# Tuning a minibinder against a Mytilus fucolectin-domain protein

The target is a fucolectin tachylectin-4 pentraxin-1 domain-containing protein from the mussel Mytilus; the sequence used may be a single domain of it.

Target sequence: MGQTMDKSNDGVSEMVCHFDTNQDYSKSFEYTAVETTDTYRRGRPYKLFGRPGVSSAILTLKIPSNCRVLKLDMTLNHCKTSGNGIIDIMINGRIFREGYSEAERDNFGEQTFDIPVHLLKDENNTITIVLNEESKGVYWLSDIKFELKHTQT

Starting minibinder, 74 residues: MSMFEKIKEFLRSQIGKKGFEENFEEFYEEMKKDPDFEDFNTIFLFIESMGIKTDEEIEEMIEEVDDMEKIANQ

The site on the target combines strand residues, including Thr37, Leu48, Cys79 and Trp140, with loops carrying Gly50 to Pro52, Thr81 and Ser82, Arg105 to Asn107, and Ser135 to Val138. The starting binder meets it mainly through helices 3 and 4. Every structure here is modeled, and every binding outcome is a prediction drawn from those models, not a measurement.

All substitutions are in the binder. Each candidate is made from, and compared with, the working design, meaning the best one so far.

## Candidate 1

Aspartate 39 to asparagine, leucine 45 to lysine and glutamate 64 to aspartate together have a negative predicted effect. In the starting design, Leu45 rests against target Arg51, while Glu64 hydrogen-bonds to target Thr81, Ser82 and nearby backbone. A shorter aspartate may not reach, and lysine may repel the arginine, but the variant has no reliable pose to confirm either idea.

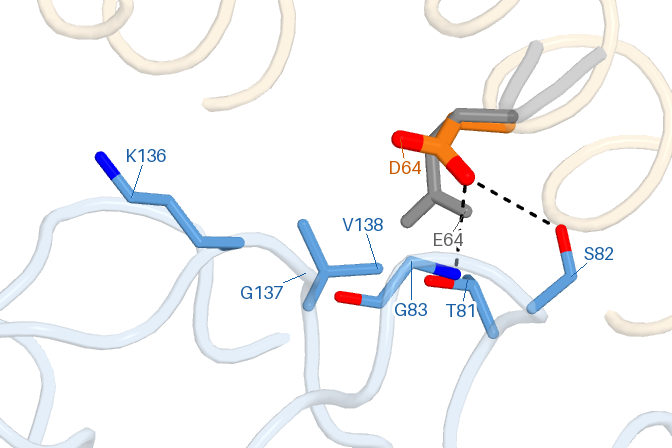
Glutamate 64 to aspartate near target Thr81, Ser82 and Val138, with the old side chain gray, the new one orange and target residues blue. Each close-up shows one of several predicted models, with close polar atoms joined by dashes; the text counts only contacts that most of the models share.

## Candidate 2

With serine 49 to methionine and glutamine 74 to lysine, predicted affinity decreases. Binder Gln74 hydrogen-bonds to target Asn107 and the Asp106 backbone, whereas Ser49 only grazes target Pro52. Lysine cannot both donate and accept hydrogen bonds as an amide does, which may matter, but the new binding geometry is uncertain.

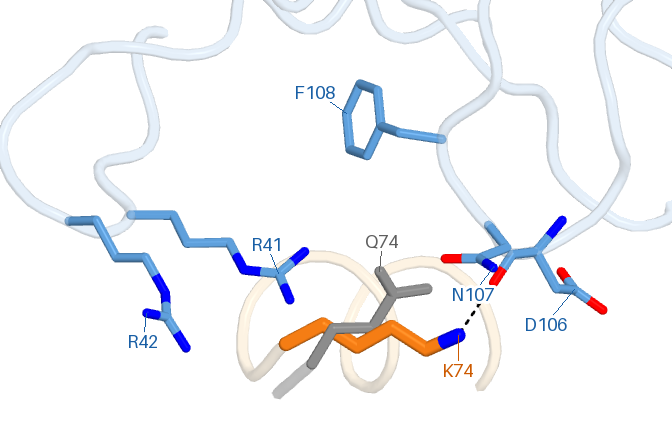
Glutamine 74 to lysine beside target Arg41, Asp106 and Asn107.

## Candidate 3

Methionine 50 to glutamine comes out far ahead in the prediction. Like methionine, glutamine lies against target Lys136, but it adds a hydrogen bond to the backbone of target Ser135. Binder Ser49 also settles onto target Pro52. The amide probably suits this loop because it satisfies a polar backbone group without sacrificing packing. This becomes the working design.

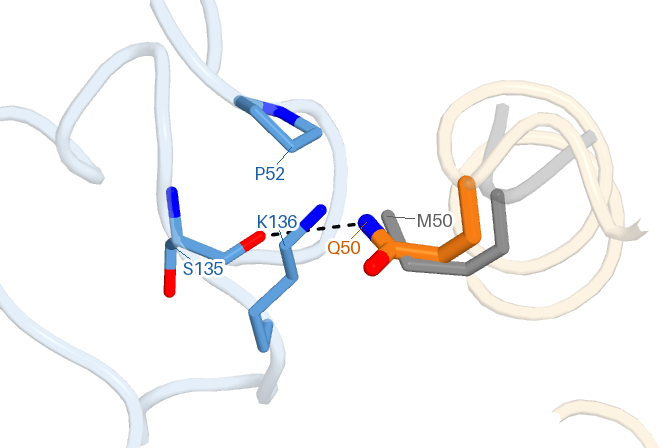
Methionine 50 to glutamine with target Pro52, Ser135 and Lys136.

## Candidate 4

Changing aspartate 67 to glutamate decreases predicted affinity. The longer side chain still hydrogen-bonds to target Ser82, but loses the salt bridge that Asp67 makes with target Arg105. Binder Glu63 and Glu64 also lose contacts with that serine. Since the charge is unchanged, the extra length is the likely problem.

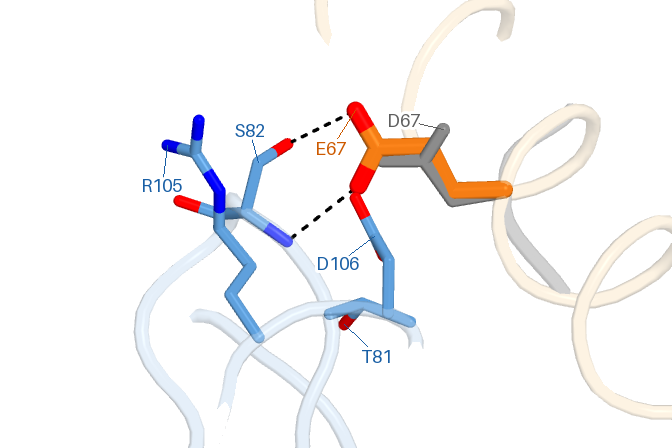
Aspartate 67 to glutamate among target Thr81, Ser82, Arg105 and Asp106.

## Candidate 5

Phenylalanine 46 to histidine, glutamine 50 to glutamate and alanine 72 to valine have a strongly negative predicted effect. Binder Phe46 normally covers target Gly50 and Lys136 to Val138. Histidine is smaller and more polar, and glutamate lacks the hydrogen-bond donor that glutamine can offer target Ser135. Either could contribute, though the variant cannot be placed with confidence.

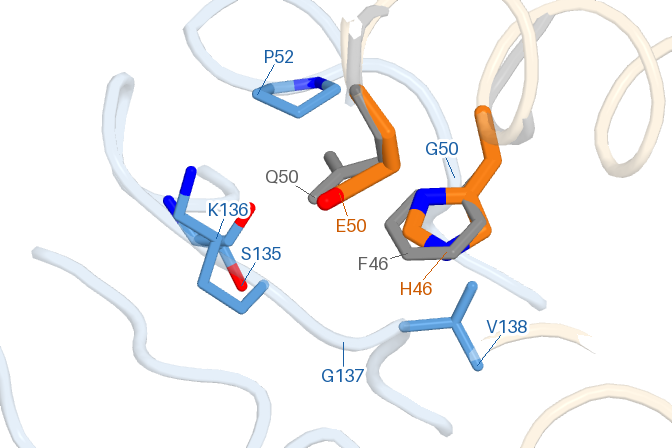
Phenylalanine 46 to histidine and glutamine 50 to glutamate, laid onto the earlier pose near target Ser135 to Val138.

## Candidate 6

Glutamate 26 to lysine, tyrosine 28 to arginine and glutamine 50 to methionine come out far behind in the prediction. Binder positions 26 and 28, on helix 2, have no lasting target contact before or after. Methionine keeps the packing on target Lys136 but gives up the bond to Ser135. This reverses candidate 3 and probably explains much of the loss.

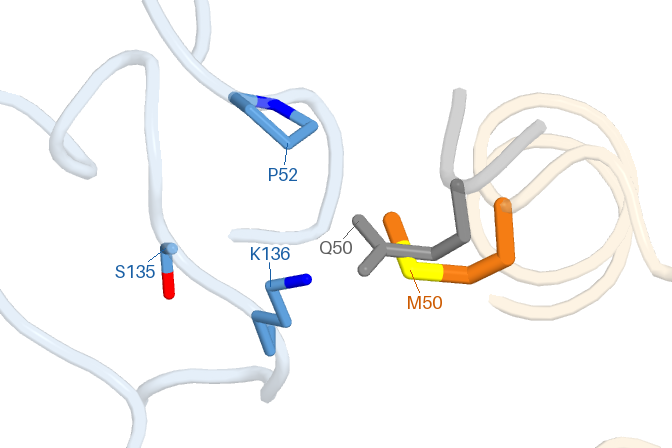
Glutamine 50 to methionine with target Pro52, Ser135 and Lys136.

## Candidate 7

After threonine 42 to serine, aspartate 67 to asparagine and alanine 72 to leucine, predicted affinity decreases sharply. Binder position 42 exchanges contacts with target Thr37 and Gly50 for packing on Leu48. Neutral Asn67 loses the salt bridge to target Arg105 and the bond to the Ser82 backbone. Binder Leu72 reaches target Trp140, apparently without making up for these losses.

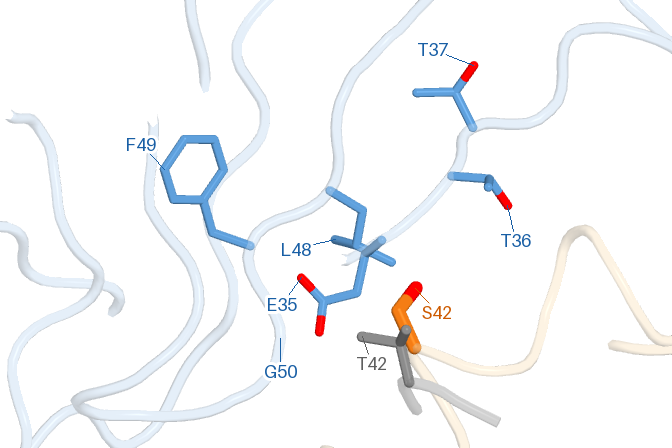
Threonine 42 to serine near target Thr37, Leu48 and Gly50.

## Candidate 8

For phenylalanine 46 to glutamate, glutamate 63 to proline and aspartate 67 to leucine, the predicted effect is strongly negative. No dependable complex emerges. The binder loses the ring at position 46 and the acids that pair with target Arg105, and proline may distort helix 4. These possible causes cannot be separated.

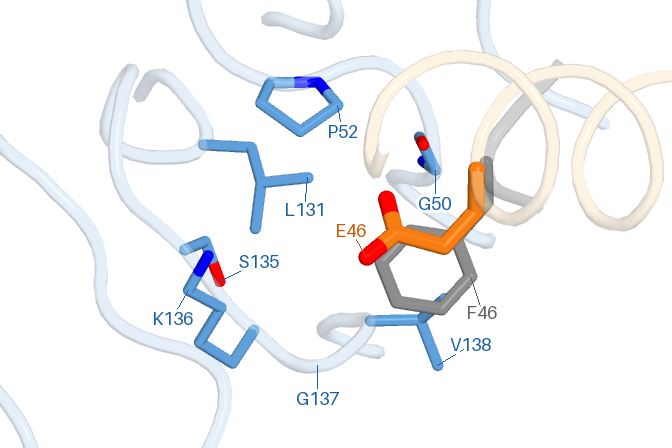
Phenylalanine 46 to glutamate, overlaid on the earlier pose near target Gly50, Lys136 and Val138.

## Candidate 9

Glutamate 63 to threonine leaves predicted affinity about the same. Binder Glu63 leans on target Ser82 and forms a salt bridge with Arg105, while threonine merely brushes the serine. That bridge seems dispensable here, perhaps because binder Asp67 engages the same arginine. The working design keeps Glu63.

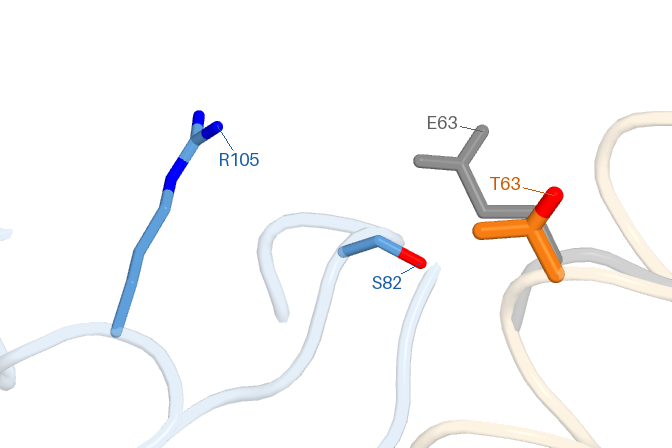
Glutamate 63 to threonine beside target Ser82 and Arg105.

## Candidate 10

Glutamate 21 to lysine and threonine 42 to valine have a positive predicted effect. Valine gives up threonine's hydrogen bond to target Thr37 and lies against Leu48 as well as Gly50, while binder Leu45 regains contact with target Arg51. A methyl in place of a hydroxyl plausibly suits this nonpolar patch. Binder position 21 makes no steady contact, but an indirect contribution remains possible. Both substitutions are carried forward.

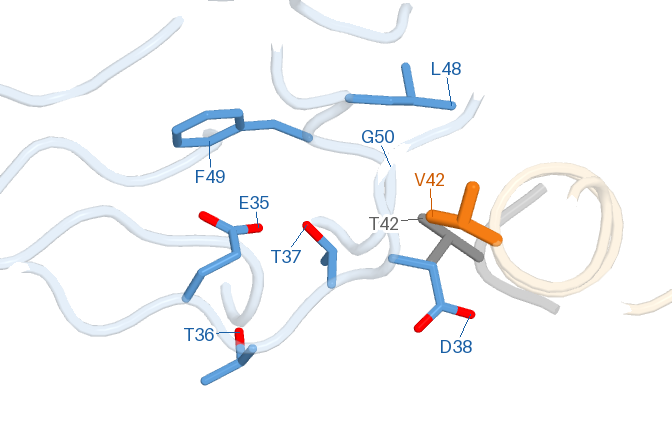
Threonine 42 to valine near target Thr37, Leu48 and Gly50.

## Candidate 11

Pairing phenylalanine 46 to glutamate with alanine 72 to leucine puts the candidate far behind in the prediction. Binder Ala72 sits against target Tyr40 beforehand, and the new pose is unresolved. A charged group is probably a poor replacement for a ring that covers target Gly137 and Val138, since shielding a charge from water is costly.

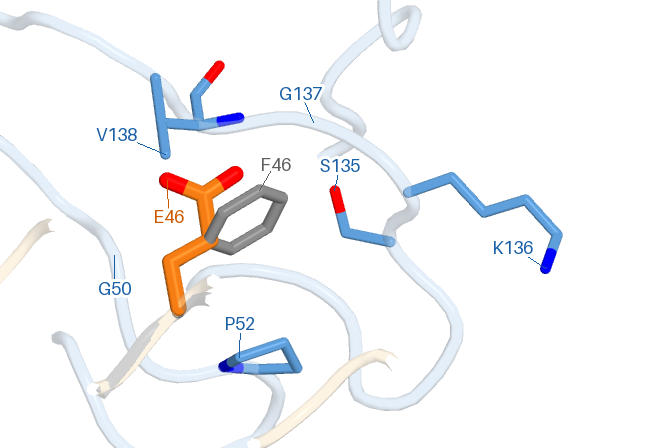
Phenylalanine 46 to glutamate, superimposed on the earlier pose beside target Gly50, Gly137 and Val138.

## Candidate 12

Alanine 72 to serine comes out roughly level in the prediction. Alanine's packing against target Tyr40 gives way to glancing contacts with target Thr39, Tyr40 and Tyr46, suggesting that a small residue here contributes little. Ala72 stays in the working design.

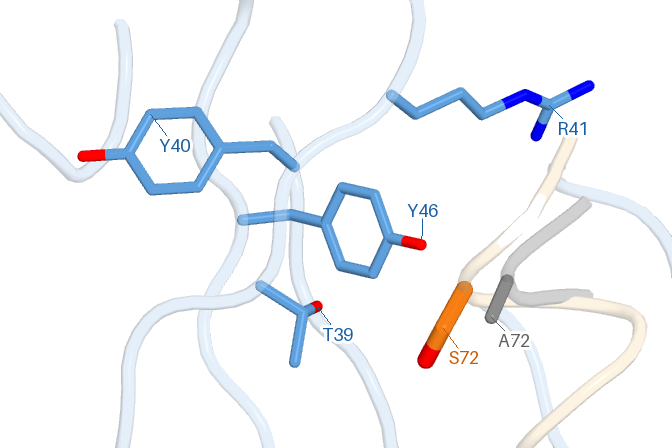
Alanine 72 to serine near target Thr39, Tyr40 and Tyr46.

## Candidate 13

With glutamate 26 to lysine, tyrosine 28 to lysine and glutamate 64 to valine, predicted affinity increases. Binder Val64 keeps the packing on target Thr81 but drops glutamate's hydrogen bonds to Thr81, Ser82, Gly83 and Val138. Binder Glu63 gains packing on target Arg105, while binder Ile43 and Phe46 lose touch with target Leu48 and Gly50, respectively.

The contacts alone do not explain the gain. Valine may avoid the cost of burying a charge, or the lysines, neither in steady contact with the target, may act indirectly. All three substitutions enter the working design.

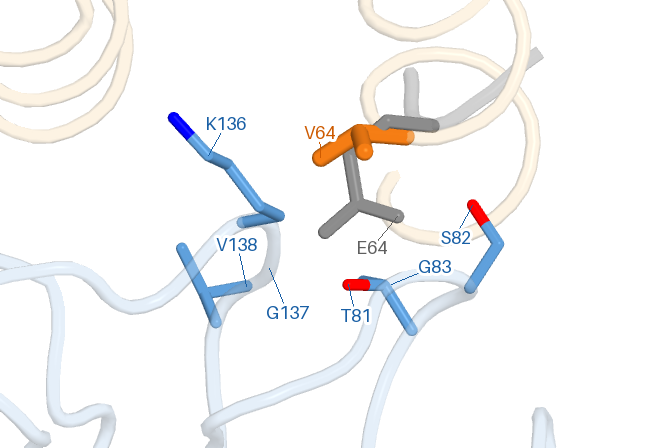
Glutamate 64 to valine among target Thr81, Ser82, Gly83 and Val138.

## Candidate 14

Phenylalanine 46 to leucine, glutamate 60 to leucine and glutamate 63 to threonine have a strongly negative predicted effect. Binder Leu46 still touches target Pro52 and Val138, but no longer Lys136 or Gly137. Binder Leu60 picks up target Gly83, and Thr63 loses target Arg105. Because Thr63 was neutral in an earlier background, reduced coverage at position 46 is a likelier cause, although it is not isolated.

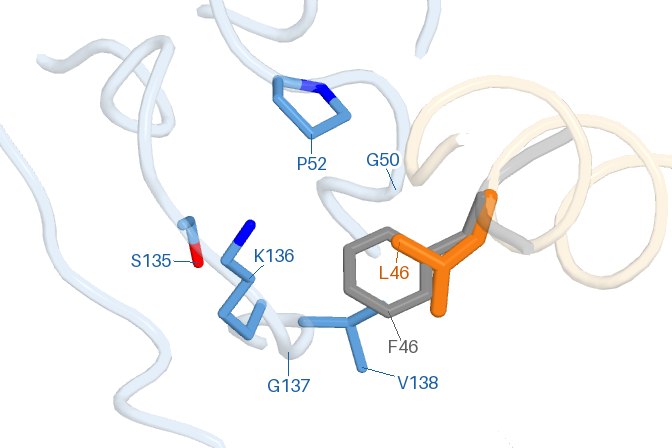
Phenylalanine 46 to leucine with target Pro52 and Lys136 to Val138.

## Candidate 15

Glutamate 63 to aspartate and valine 64 to asparagine come out far behind in the prediction. The shorter Asp63 loses hold of target Ser82 and Arg105. Binder Asn64 hydrogen-bonds to target Thr81 and the Lys136 backbone, where valine simply packed on Thr81. Those bonds may not repay the cost of stripping water from the amide.

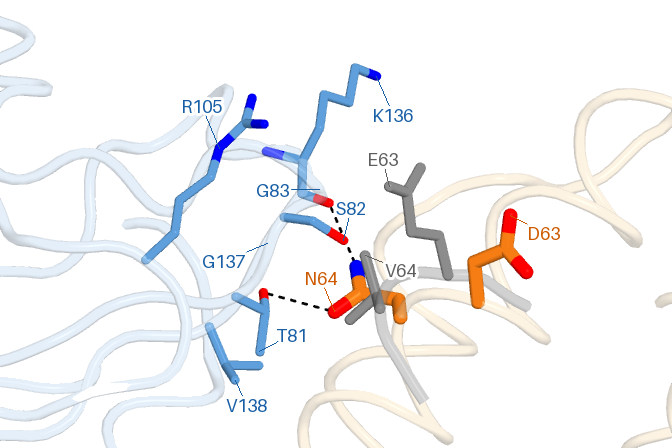
Valine 64 to asparagine and glutamate 63 to aspartate near target Thr81, Ser82, Arg105 and Lys136.

## Candidate 16

Combining phenylalanine 46 to aspartate, glutamine 50 to asparagine and lysine 70 to arginine greatly decreases predicted affinity. Without a trustworthy pose, explanations are tentative. Aspartate is unlikely to replace the ring's packing on target Pro52 and Lys136 to Val138, and asparagine may fall short of target Ser135.

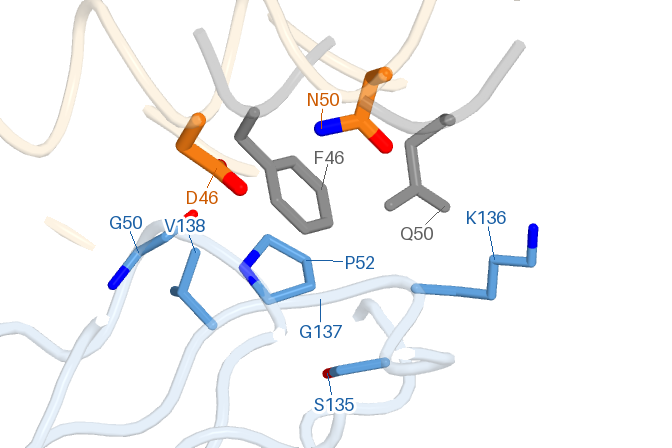
Phenylalanine 46 to aspartate and glutamine 50 to asparagine, laid onto the earlier pose near target Pro52 and Ser135 to Val138.

## Candidate 17

For phenylalanine 46 to methionine with lysine 70 to glutamate, the predicted effect is strongly negative. The binder's placement becomes uncertain. Methionine is hydrophobic but lacks a flat, rigid face for the target's loops. Binder Lys70 only skims target Asp106, but an acid there could introduce repulsion.

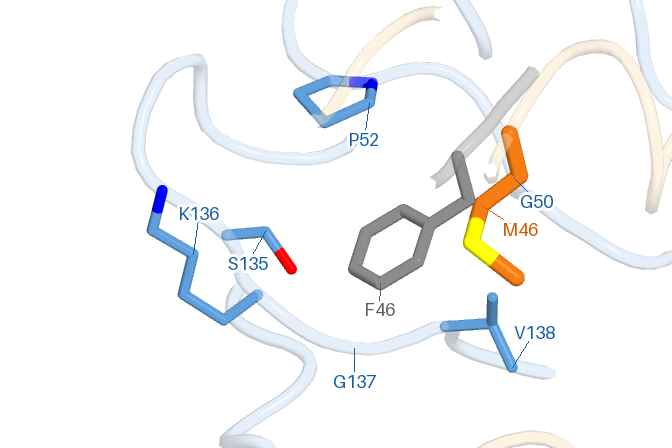
Phenylalanine 46 to methionine, overlaid on the earlier pose near target Pro52, Gly137 and Val138.

## Candidate 18

Phenylalanine 46 to histidine and aspartate 67 to tyrosine come out far behind in the prediction. No convincing pose is found. Histidine makes the ring facing target Val138 more polar, while bulky, neutral tyrosine cannot form the salt bridge to target Arg105, so both contact helices may suffer.

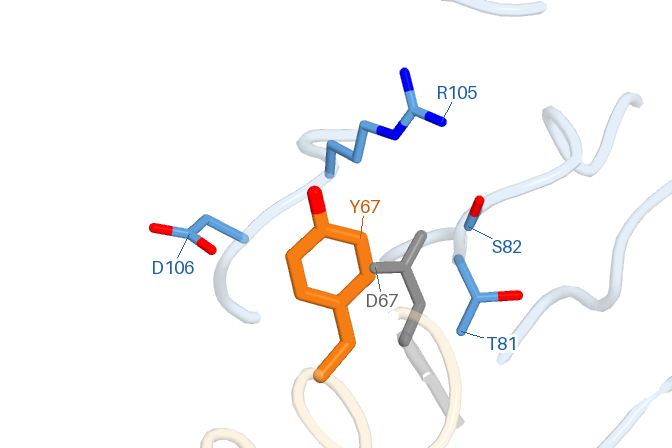
Aspartate 67 to tyrosine among target Thr81, Ser82, Arg105 and Asp106.

## The final design

The best design is candidate 13, which comes out far ahead of the start in the prediction and has a confidently modeled interface. Its new residues are Lys21, Lys26, Lys28, Val42, Gln50 and Val64.

Final sequence: MSMFEKIKEFLRSQIGKKGFKENFEKFKEEMKKDPDFEDFNVIFLFIESQGIKTDEEIEEMIEVVDDMEKIANQ

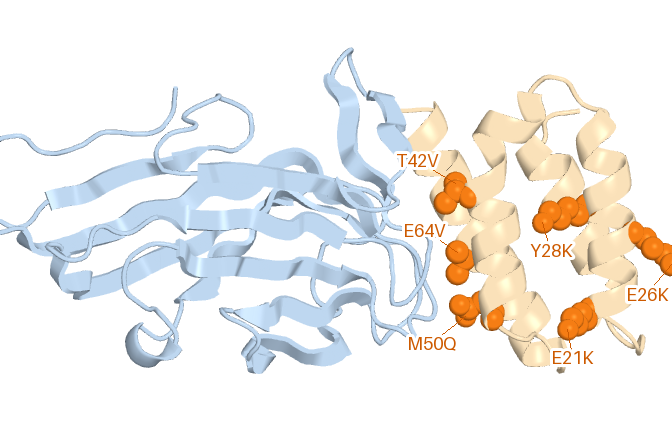
The final complex, with the target pale blue, the binder pale orange and side chains that differ from the start as orange spheres.

## What this target wants from a binder

On binder helix 3, the predictions favor phenylalanine at 46, spread over target Pro52 and Lys136 to Val138, and glutamine at 50, reaching the target's Ser135 backbone. Gln50 is the only gain traced to a single substitution. Valine appears to suit position 42, against target Leu48 and Gly50.

On helix 4, they favor a short acid, aspartate, at 67 for target Ser82 and Arg105, and probably a compact nonpolar residue at 64 against target Thr81. Binder Met68 and Ile71 pack around target Trp140 but are never varied. Beyond the helix, binder Gln74 hydrogen-bonds to target Arg41 and the Asp106 backbone. Threonine at 63 and serine at 72 are each tolerated.

The predictions argue against lengthening Asp67 or returning to methionine at 50. They also disfavor every candidate that replaces Phe46 or removes the charge at 67, although those changes always come with others. Extra hydrogen bonds are not favored for their own sake: a polar group seems to help at 50, while plain packing appears sufficient at 64.